Researcher: The surface this binder covers is a helical stretch and some nearby loops on the enzyme IIB component of a Bacillota phosphotransferase system.

The target sequence is MSIVFSRIDDRLIHGQVVTTWANMHRIEQIIILNDKVAGDKTQKNILKMSAPQGIKVQAFPVEKFGEIIKKNEITRRTMLLFTTSVDVLRAVDAGIPIDALNIGGMRFQEGRQRLSKALAVTEEEKQAFQKLLDGGLNITIQMVPNDEKVNLKEVIQ

The starting minibinder, 63 residues long, is SKEEREFKTTLEQIIDFMKGGGQISSLGEETRKKAKRLVKKYKKLGKIKSKDSIEVYKAVMRN

Predicted complex (target, then binder):
């Protein structure tokens, strides 16, 4: 299977964080699953130019990507990138293969409540995480590979 | 508002692009024009206050 890493990061592509993860997993492409980004040519182009050299970046609406992979084989080593657990749940429901999920960045902001020092979520995001956990998805909080892994089950009620 | 949240998100992406070593001059002409209109709007709204956003504004307006 060519989808080898899936991550939530509400900054999407920033600094050396993305490069470090991409190198660790030998990523050849980053696919951003986000309806707003997919429909915003300016945001999409900035994100494409932000990527590490040699890494292709694309953005799709979540369910559209689900349809694309039913018709087309993914041959590049692929990282999926999300801004919210709600979109991860949509991806799982659309049949996109996600074996494990990394939470890199979910900042405290309007509408989100802090669950721990490293994690803030809306109520909708919390419920999406719970459904993903109930479905057996392994979800860990880890900003960079050198950080200690924290299992989401230990933080979420 | 929804429009203001989208402006903030795009501004944050430009900030992150530049912090990662990206140059505004490397963006395509249409992207540079859109970025320029966006940062002008954000400045009118009084939202160009942080050091990072000020540096973005200057770089975008130069290009």
């Amino acid at each position: 299977m060519s989808i080898v890493f899936s991550r939530i990061d509400d900054r999407l592509i920033h600094g050396q964080v993305v490069t470090t993860w991409a190198n660790m997993h030998r990523i050849e492409q980053i696919i951003i699953l986000n309806d707003k980004v997919a429909g915003d040519k300016t945001q999409k182009n900035i994100l494409k130019m932000s990527a590490p050299q040699g890494i292709k970046v694309q953005a799709f609406p979540v369910e559209k990507f689900g349809e694309i992979i039913k018709k087309n084989e993914i041959t590049r080593r692929t990282m999926l990138l999300f801004t919210t657990s709600v979109d991860v749940l949509r991806a799982v429901d659309a049949g996109i293969p996600i074996d494990a999920l990394n939470i890199g960045g979910m900042r405290f902001q309007e509408g989100r409540q802090r669950l721990s020092k490293a994690l803030a979520v809306t109520e909708e995001e919390k419920q999406a995480f719970q459904k993903l956990l109930d479905g057996g998805l392994n979800i860990t909080i880890q900003m960079v590979p050198n950080d200690e892994k924290v299992n989401l089950k230990e933080v979420i009620q | 508002s929804k429009e203001e949240r989208e402006f903030k998100t795009t501004l944050e992406q430009i900030i992150d692009f530049m912090k990662g070593g990206g140059q505004i001059s490397s963006l395509g002409e249409e992207t540079r024009k859109k970025a320029k209109r966006l940062v002008k709007k954000y400045k009118k709204l009084g939202k160009i206050k942080s050091k990072d956003s000020i540096e973005v504004y200057k770089a975008v307006m130069r290009n």

Modeller: Every structure and binding effect here is a computed estimate, plausible but unmeasured. Each mutant is compared with the reference, meaning the best design so far.

Researcher: Does the Lys34Asp mutant hold on to the target more tightly?

Modeller: Seemingly yes, by prediction. In the binder's second helix, Lys34 rests against target Thr42. Aspartate keeps that contact and adds a hydrogen bond, so a short acceptor may suit the threonine's hydroxyl. This mutant becomes the reference.

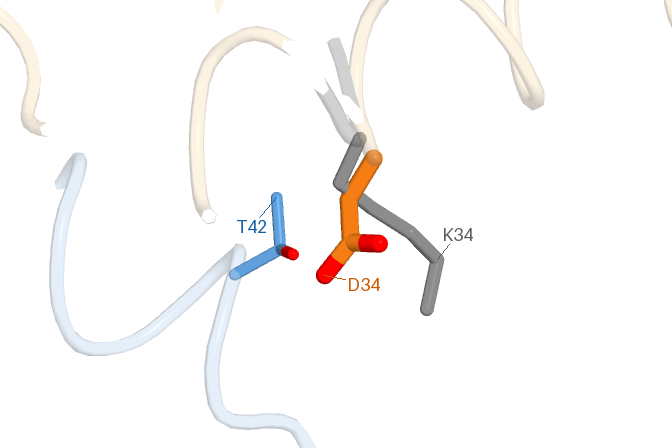
Lys34Asp beside target Thr42, with the old side chain gray, the new one orange and target residues blue. Dashes in these pictures mark polar contacts in a single prediction; a bond that most other predictions lack is treated as absent in the text.

Researcher: Suppose I introduce Glu6Arg. What happens to binding?

Modeller: Predicted binding increases greatly. Glu6, in the first helix, only grazes target Lys36 and Gln43, whereas the long, positive arginine forms a salt bridge with target Asp40. Binder Leu27 and Thr31 also gain packing against target Ile46, and the binder's Gly28 backbone gains a hydrogen bond to target Asn45. Arg6 joins Asp34 in the reference.

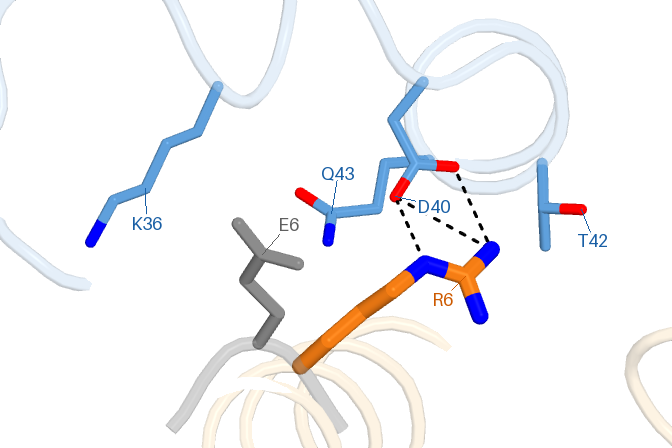
Glu6Arg with target Lys36, Asp40, Thr42 and Gln43.

Researcher: Will the target be bound less tightly after Arg6Ile?

Modeller: Yes, far less tightly in the prediction. Uncharged isoleucine cannot keep the salt bridge to target Asp40, which probably helps position the binder. The pose shifts, leaving Ile6 brushing another patch, around target Gln109 and Arg112.

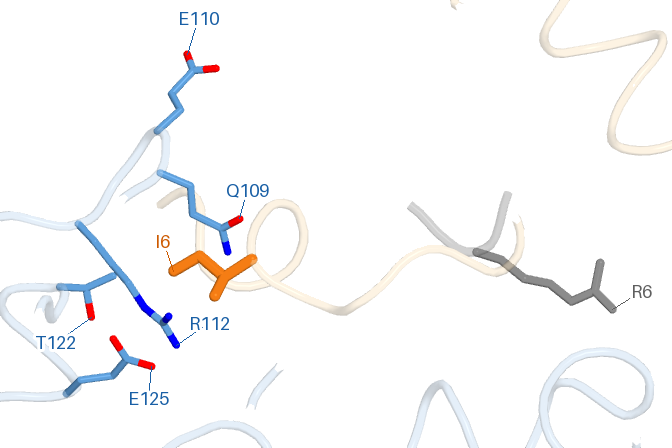
Arg6Ile, with the old binder laid onto the new pose, near target Gln109, Arg112, Thr122 and Glu125.

Researcher: Is Asp16Trp favourable or unfavourable for binding?

Modeller: Strongly unfavourable, as modelled. Asp16, in the first helix, pairs with target Arg11 and lies against target His14. Tryptophan retains the histidine contact but offers the arginine no opposite charge. The binder moves, and its Phe17 loses contact with target Ile46 and Ser50.

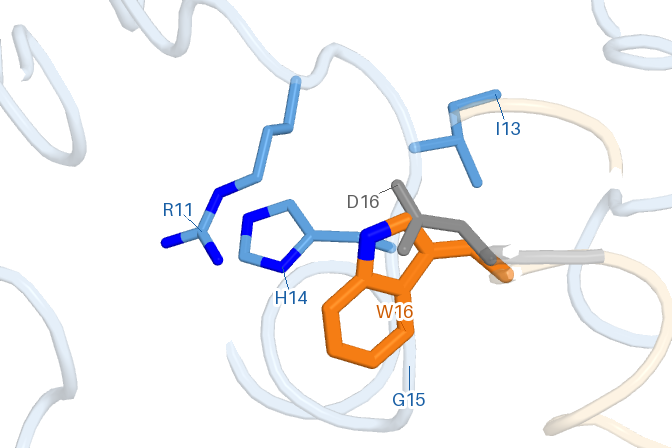
Asp16Trp with target Arg11, Ile13, His14 and Gly15.

Researcher: With Phe17Ile, does the binder become less sticky toward the target?

Modeller: Yes, it is expected to be much less sticky. From the first helix, Phe17 covers target Ile46, Met49 and Ser50. With isoleucine, no reliable binding arrangement emerges. It is hydrophobic too, but presumably its smaller, branched shape cannot replace the broad ring.

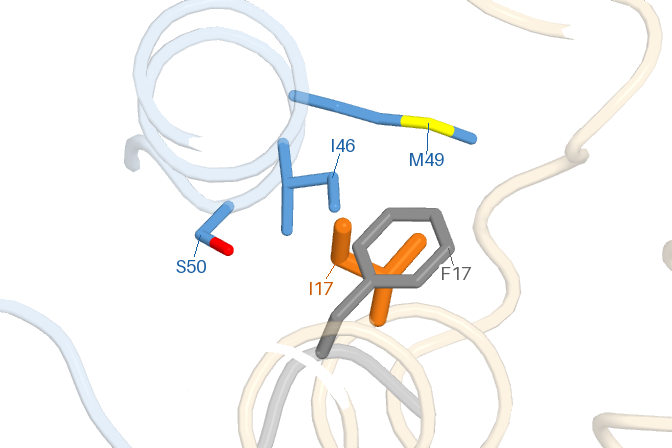
Phe17Ile with target Ile46, Met49 and Ser50.

Researcher: Is Gln13Asn bad news for binding?

Modeller: Yes, predicted binding suffers badly. Gln13, in the first helix, hydrogen-bonds to target Gln43 and nestles against it and target Leu47. Asparagine keeps the bond but, one carbon shorter, loses the packing, which suggests that reach matters.

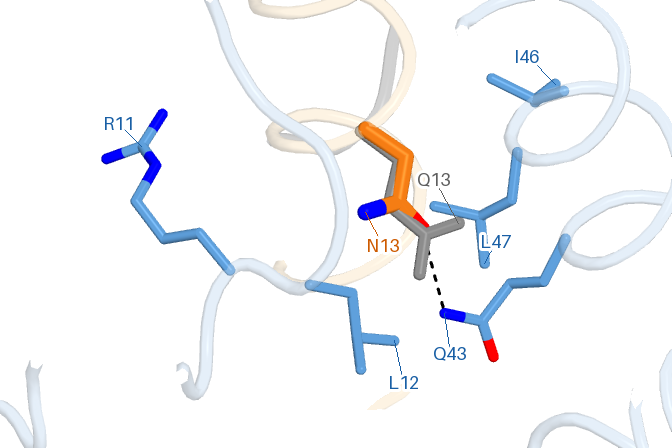
Gln13Asn with target Gln43, Ile46 and Leu47.

Researcher: Does the Leu27Tyr mutant grip more tightly?

Modeller: Seemingly not; its modelled grip loosens sharply. Both side chains reach from the binder's loop to target Ile46 and Met49, so those contacts don't explain it. However, binder Phe17 loses target Ile46, and binder Gly28 its bond to target Asn45. The larger ring may disturb its neighbours.

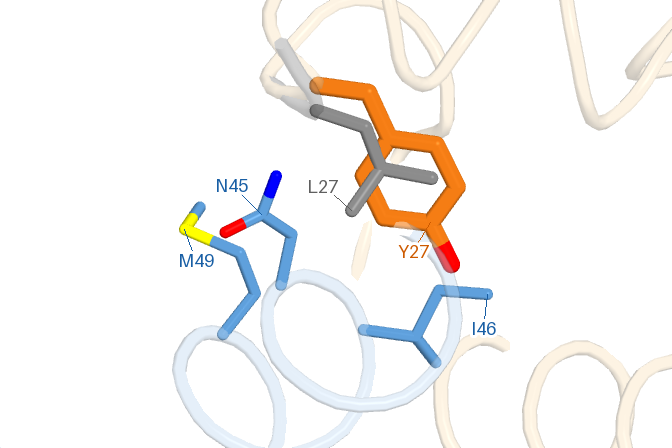
Leu27Tyr with target Asn45, Ile46 and Met49.

Researcher: What happens to binding if I introduce Asp34Ser?

Modeller: Computed binding decreases steeply. Like aspartate, serine touches and hydrogen-bonds to target Thr42, so that bond alone cannot explain aspartate's advantage. The binder's loop loses contacts with target Ile46 and Asn45, for no obvious reason.

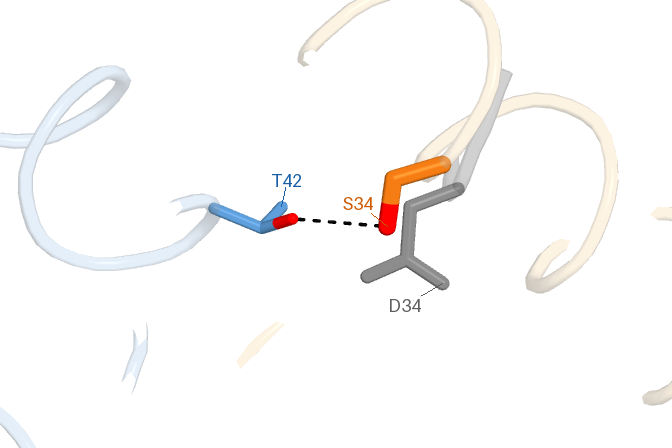
Asp34Ser beside target Thr42.

Researcher: Will the target be held less tightly after Glu12Trp?

Modeller: Yes, much less tightly, by prediction. Glu12, in the first helix, forms a salt bridge with target Arg107, while the tryptophan mutant cannot be placed with confidence. Either lost charge or added bulk could be responsible; this mutant cannot separate them.

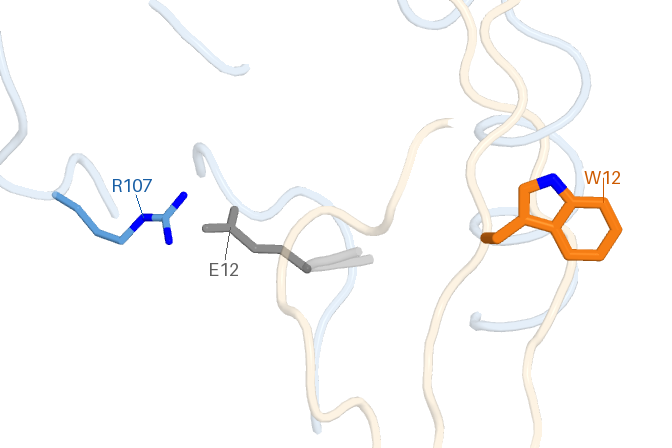
Glu12Trp laid onto the earlier design's pose, beside target Arg107.

Researcher: State whether Arg6Pro is favourable or unfavourable for binding.

Modeller: It is predicted to be very unfavourable. Target Asp40 loses its salt-bridge partner, and no dependable complex appears. Proline may also distort the first helix, although isoleucine fares badly here too.

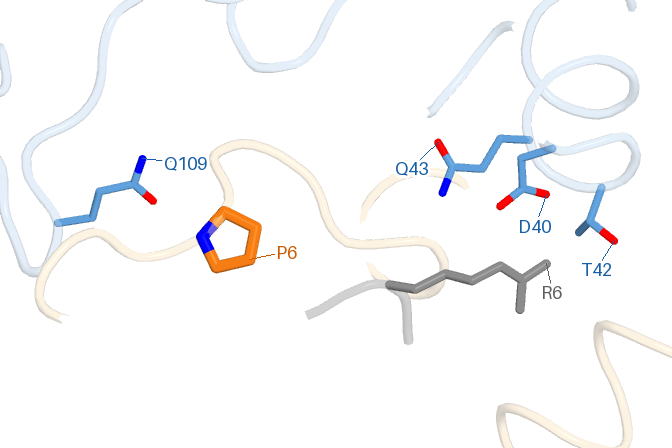
Arg6Pro laid onto the earlier design's pose, near target Asp40, Thr42, Gln43 and Gln109.

Researcher: Does Gly28Pro make the binder less sticky?

Modeller: No, about equally sticky, as modelled. In the loop, glycine's backbone hydrogen bond to target Asn45 gives way to proline packing against the same residue, perhaps an even trade. The reference keeps glycine.

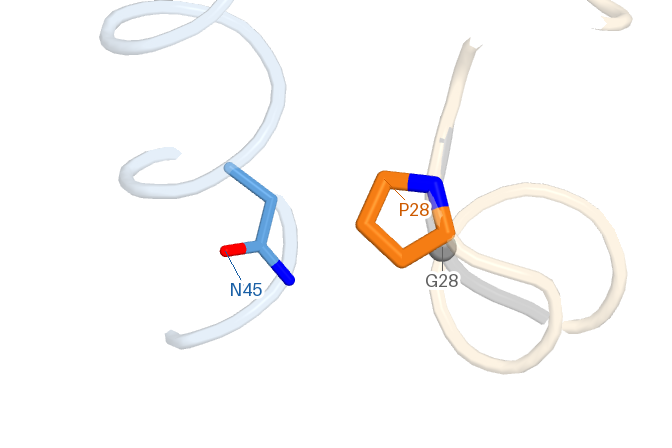
Gly28Pro beside target Asn45.

Researcher: Frankly, is Ser26Trp bad news?

Modeller: Yes, expected binding suffers heavily. Ser26, in the loop, only skims target Met49. Tryptophan finds no lasting contact and the binder changes position, so the extra bulk may be hard to accommodate.

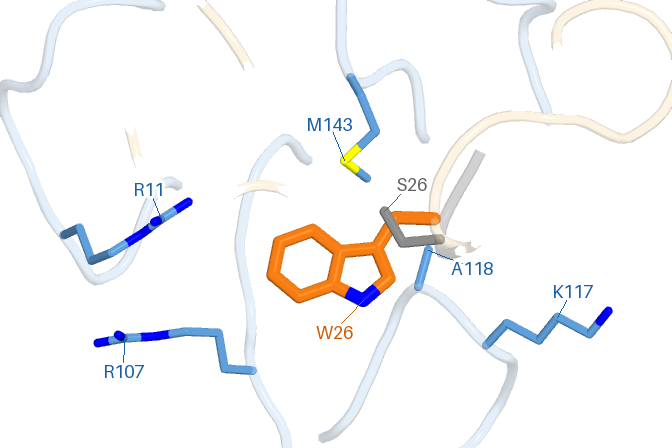
Ser26Trp, with the old binder laid onto the new pose, near target Arg11, Arg107, Lys117, Ala118 and Met143.

Researcher: Does the Gly28Ser mutant hold on more tightly?

Modeller: Seemingly yes; its predicted grip tightens. Serine preserves the backbone hydrogen bond to target Asn45 and adds one through its hydroxyl, the likely source of the gain. Binder Thr10 loses a hydrogen bond to target Gln43, apparently a tolerable cost. Ser28 enters the reference.

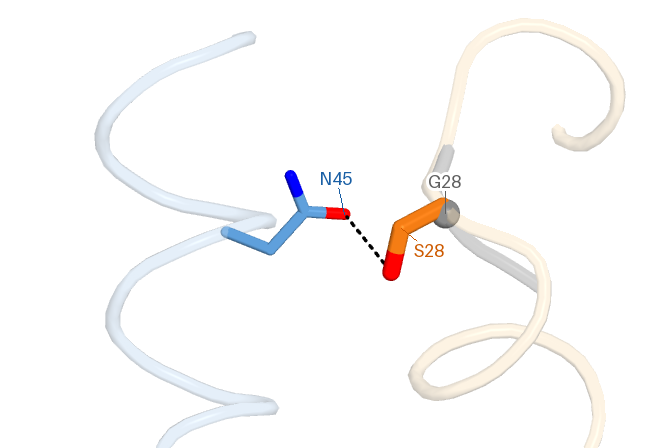
Gly28Ser beside target Asn45.

Researcher: Suppose I add Glu12Thr. What happens to binding?

Modeller: Predicted binding stays roughly put. The salt bridge to target Arg107 disappears, and threonine scarcely reaches target Arg11. The bridge therefore looks dispensable, which points toward bulk as tryptophan's problem here. The reference keeps Glu12.

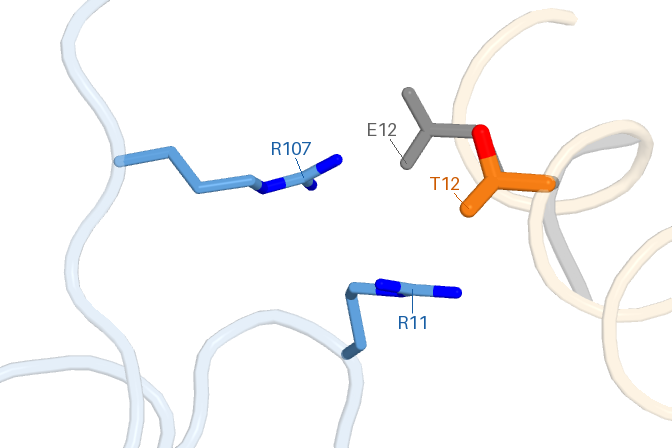
Glu12Thr with target Arg11 and Arg107.

Researcher: Will the target be bound less tightly after Asp34Phe?

Modeller: Yes, far less tightly, as computed. Asp34 hydrogen-bonds to target Thr42 despite sitting near the like-charged target Asp40. Phenylalanine removes that possible repulsion, yet yields no trustworthy pose. A large nonpolar ring probably fits this polar spot poorly.

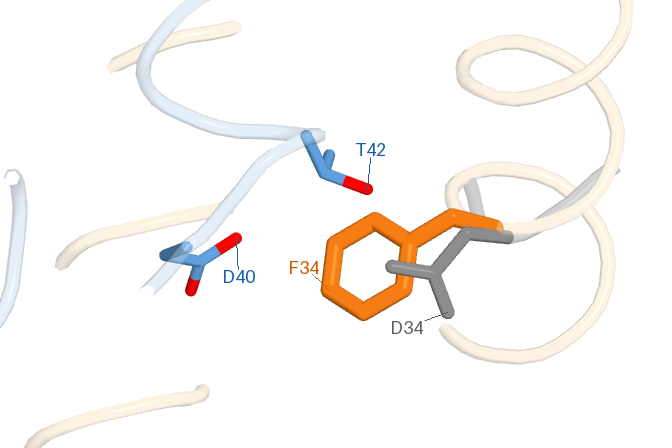
Asp34Phe laid onto the earlier design's pose, near target Asp40 and Thr42.

Researcher: Is Gln13Asp favourable or unfavourable?

Modeller: Highly unfavourable for predicted binding. Glutamine bonds to target Gln43 and leans on target Leu47; with aspartate, the binder's placement becomes uncertain. Aspartate is as short as asparagine and would also bring charge beside a hydrophobic residue.

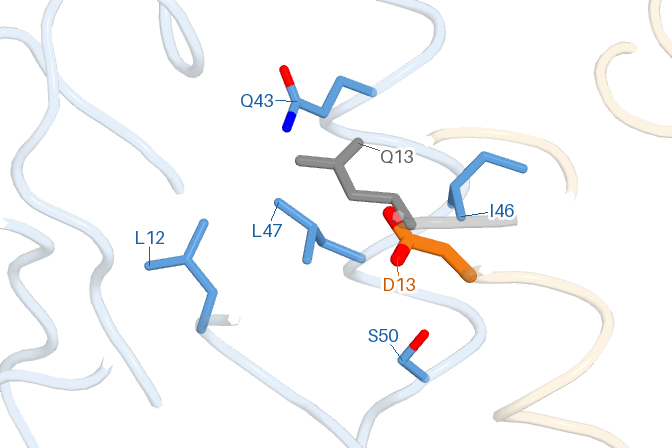
Gln13Asp with target Leu12, Gln43, Ile46, Leu47 and Ser50.

Researcher: Which design ranks best overall?

Modeller: The one combining Glu6Arg, Gly28Ser and Lys34Asp. It is predicted to bind far better than the start, with a confidently modelled interface.

Its sequence is SKEERRFKTTLEQIIDFMKGGGQISSLSEETRKDAKRLVKKYKKLGKIKSKDSIEVYKAVMRN

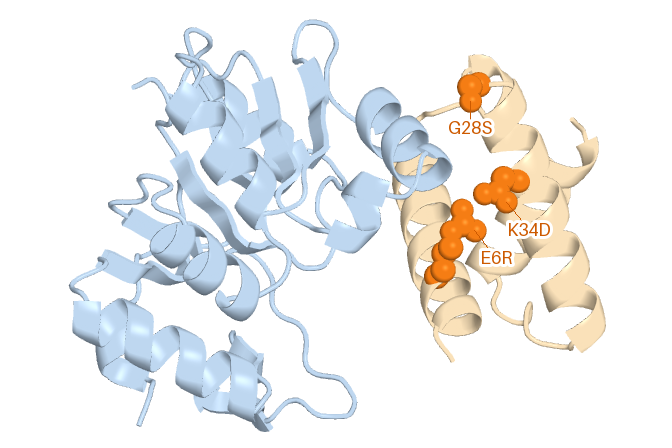
The whole final complex, with the target pale blue, the binder pale orange and side chains that differ from the start as orange spheres.

Researcher: So what does this target want from a binder?

Modeller: The predictions favour a hydrophobic centre, with binder Ile14, Phe17 and Leu27 covering the target's Ile46 and Met49 patch. Position 17 prefers the aromatic ring to isoleucine, while 27 prefers leucine to tyrosine.

Around that centre, they favour complementary charges: binder Arg6 for target Asp40, and binder Asp16 for target Arg11. They also favour hydrogen bonds from the binder's long Gln13, small Ser28 and acidic Asp34 to target Gln43, Asn45 and Thr42, respectively. Binder position 12 accepts glutamate or threonine.

On the binder, they argue against tryptophan at 12, 16 or 26, isoleucine or proline at 6, shorter side chains at 13, and serine or phenylalanine at 34.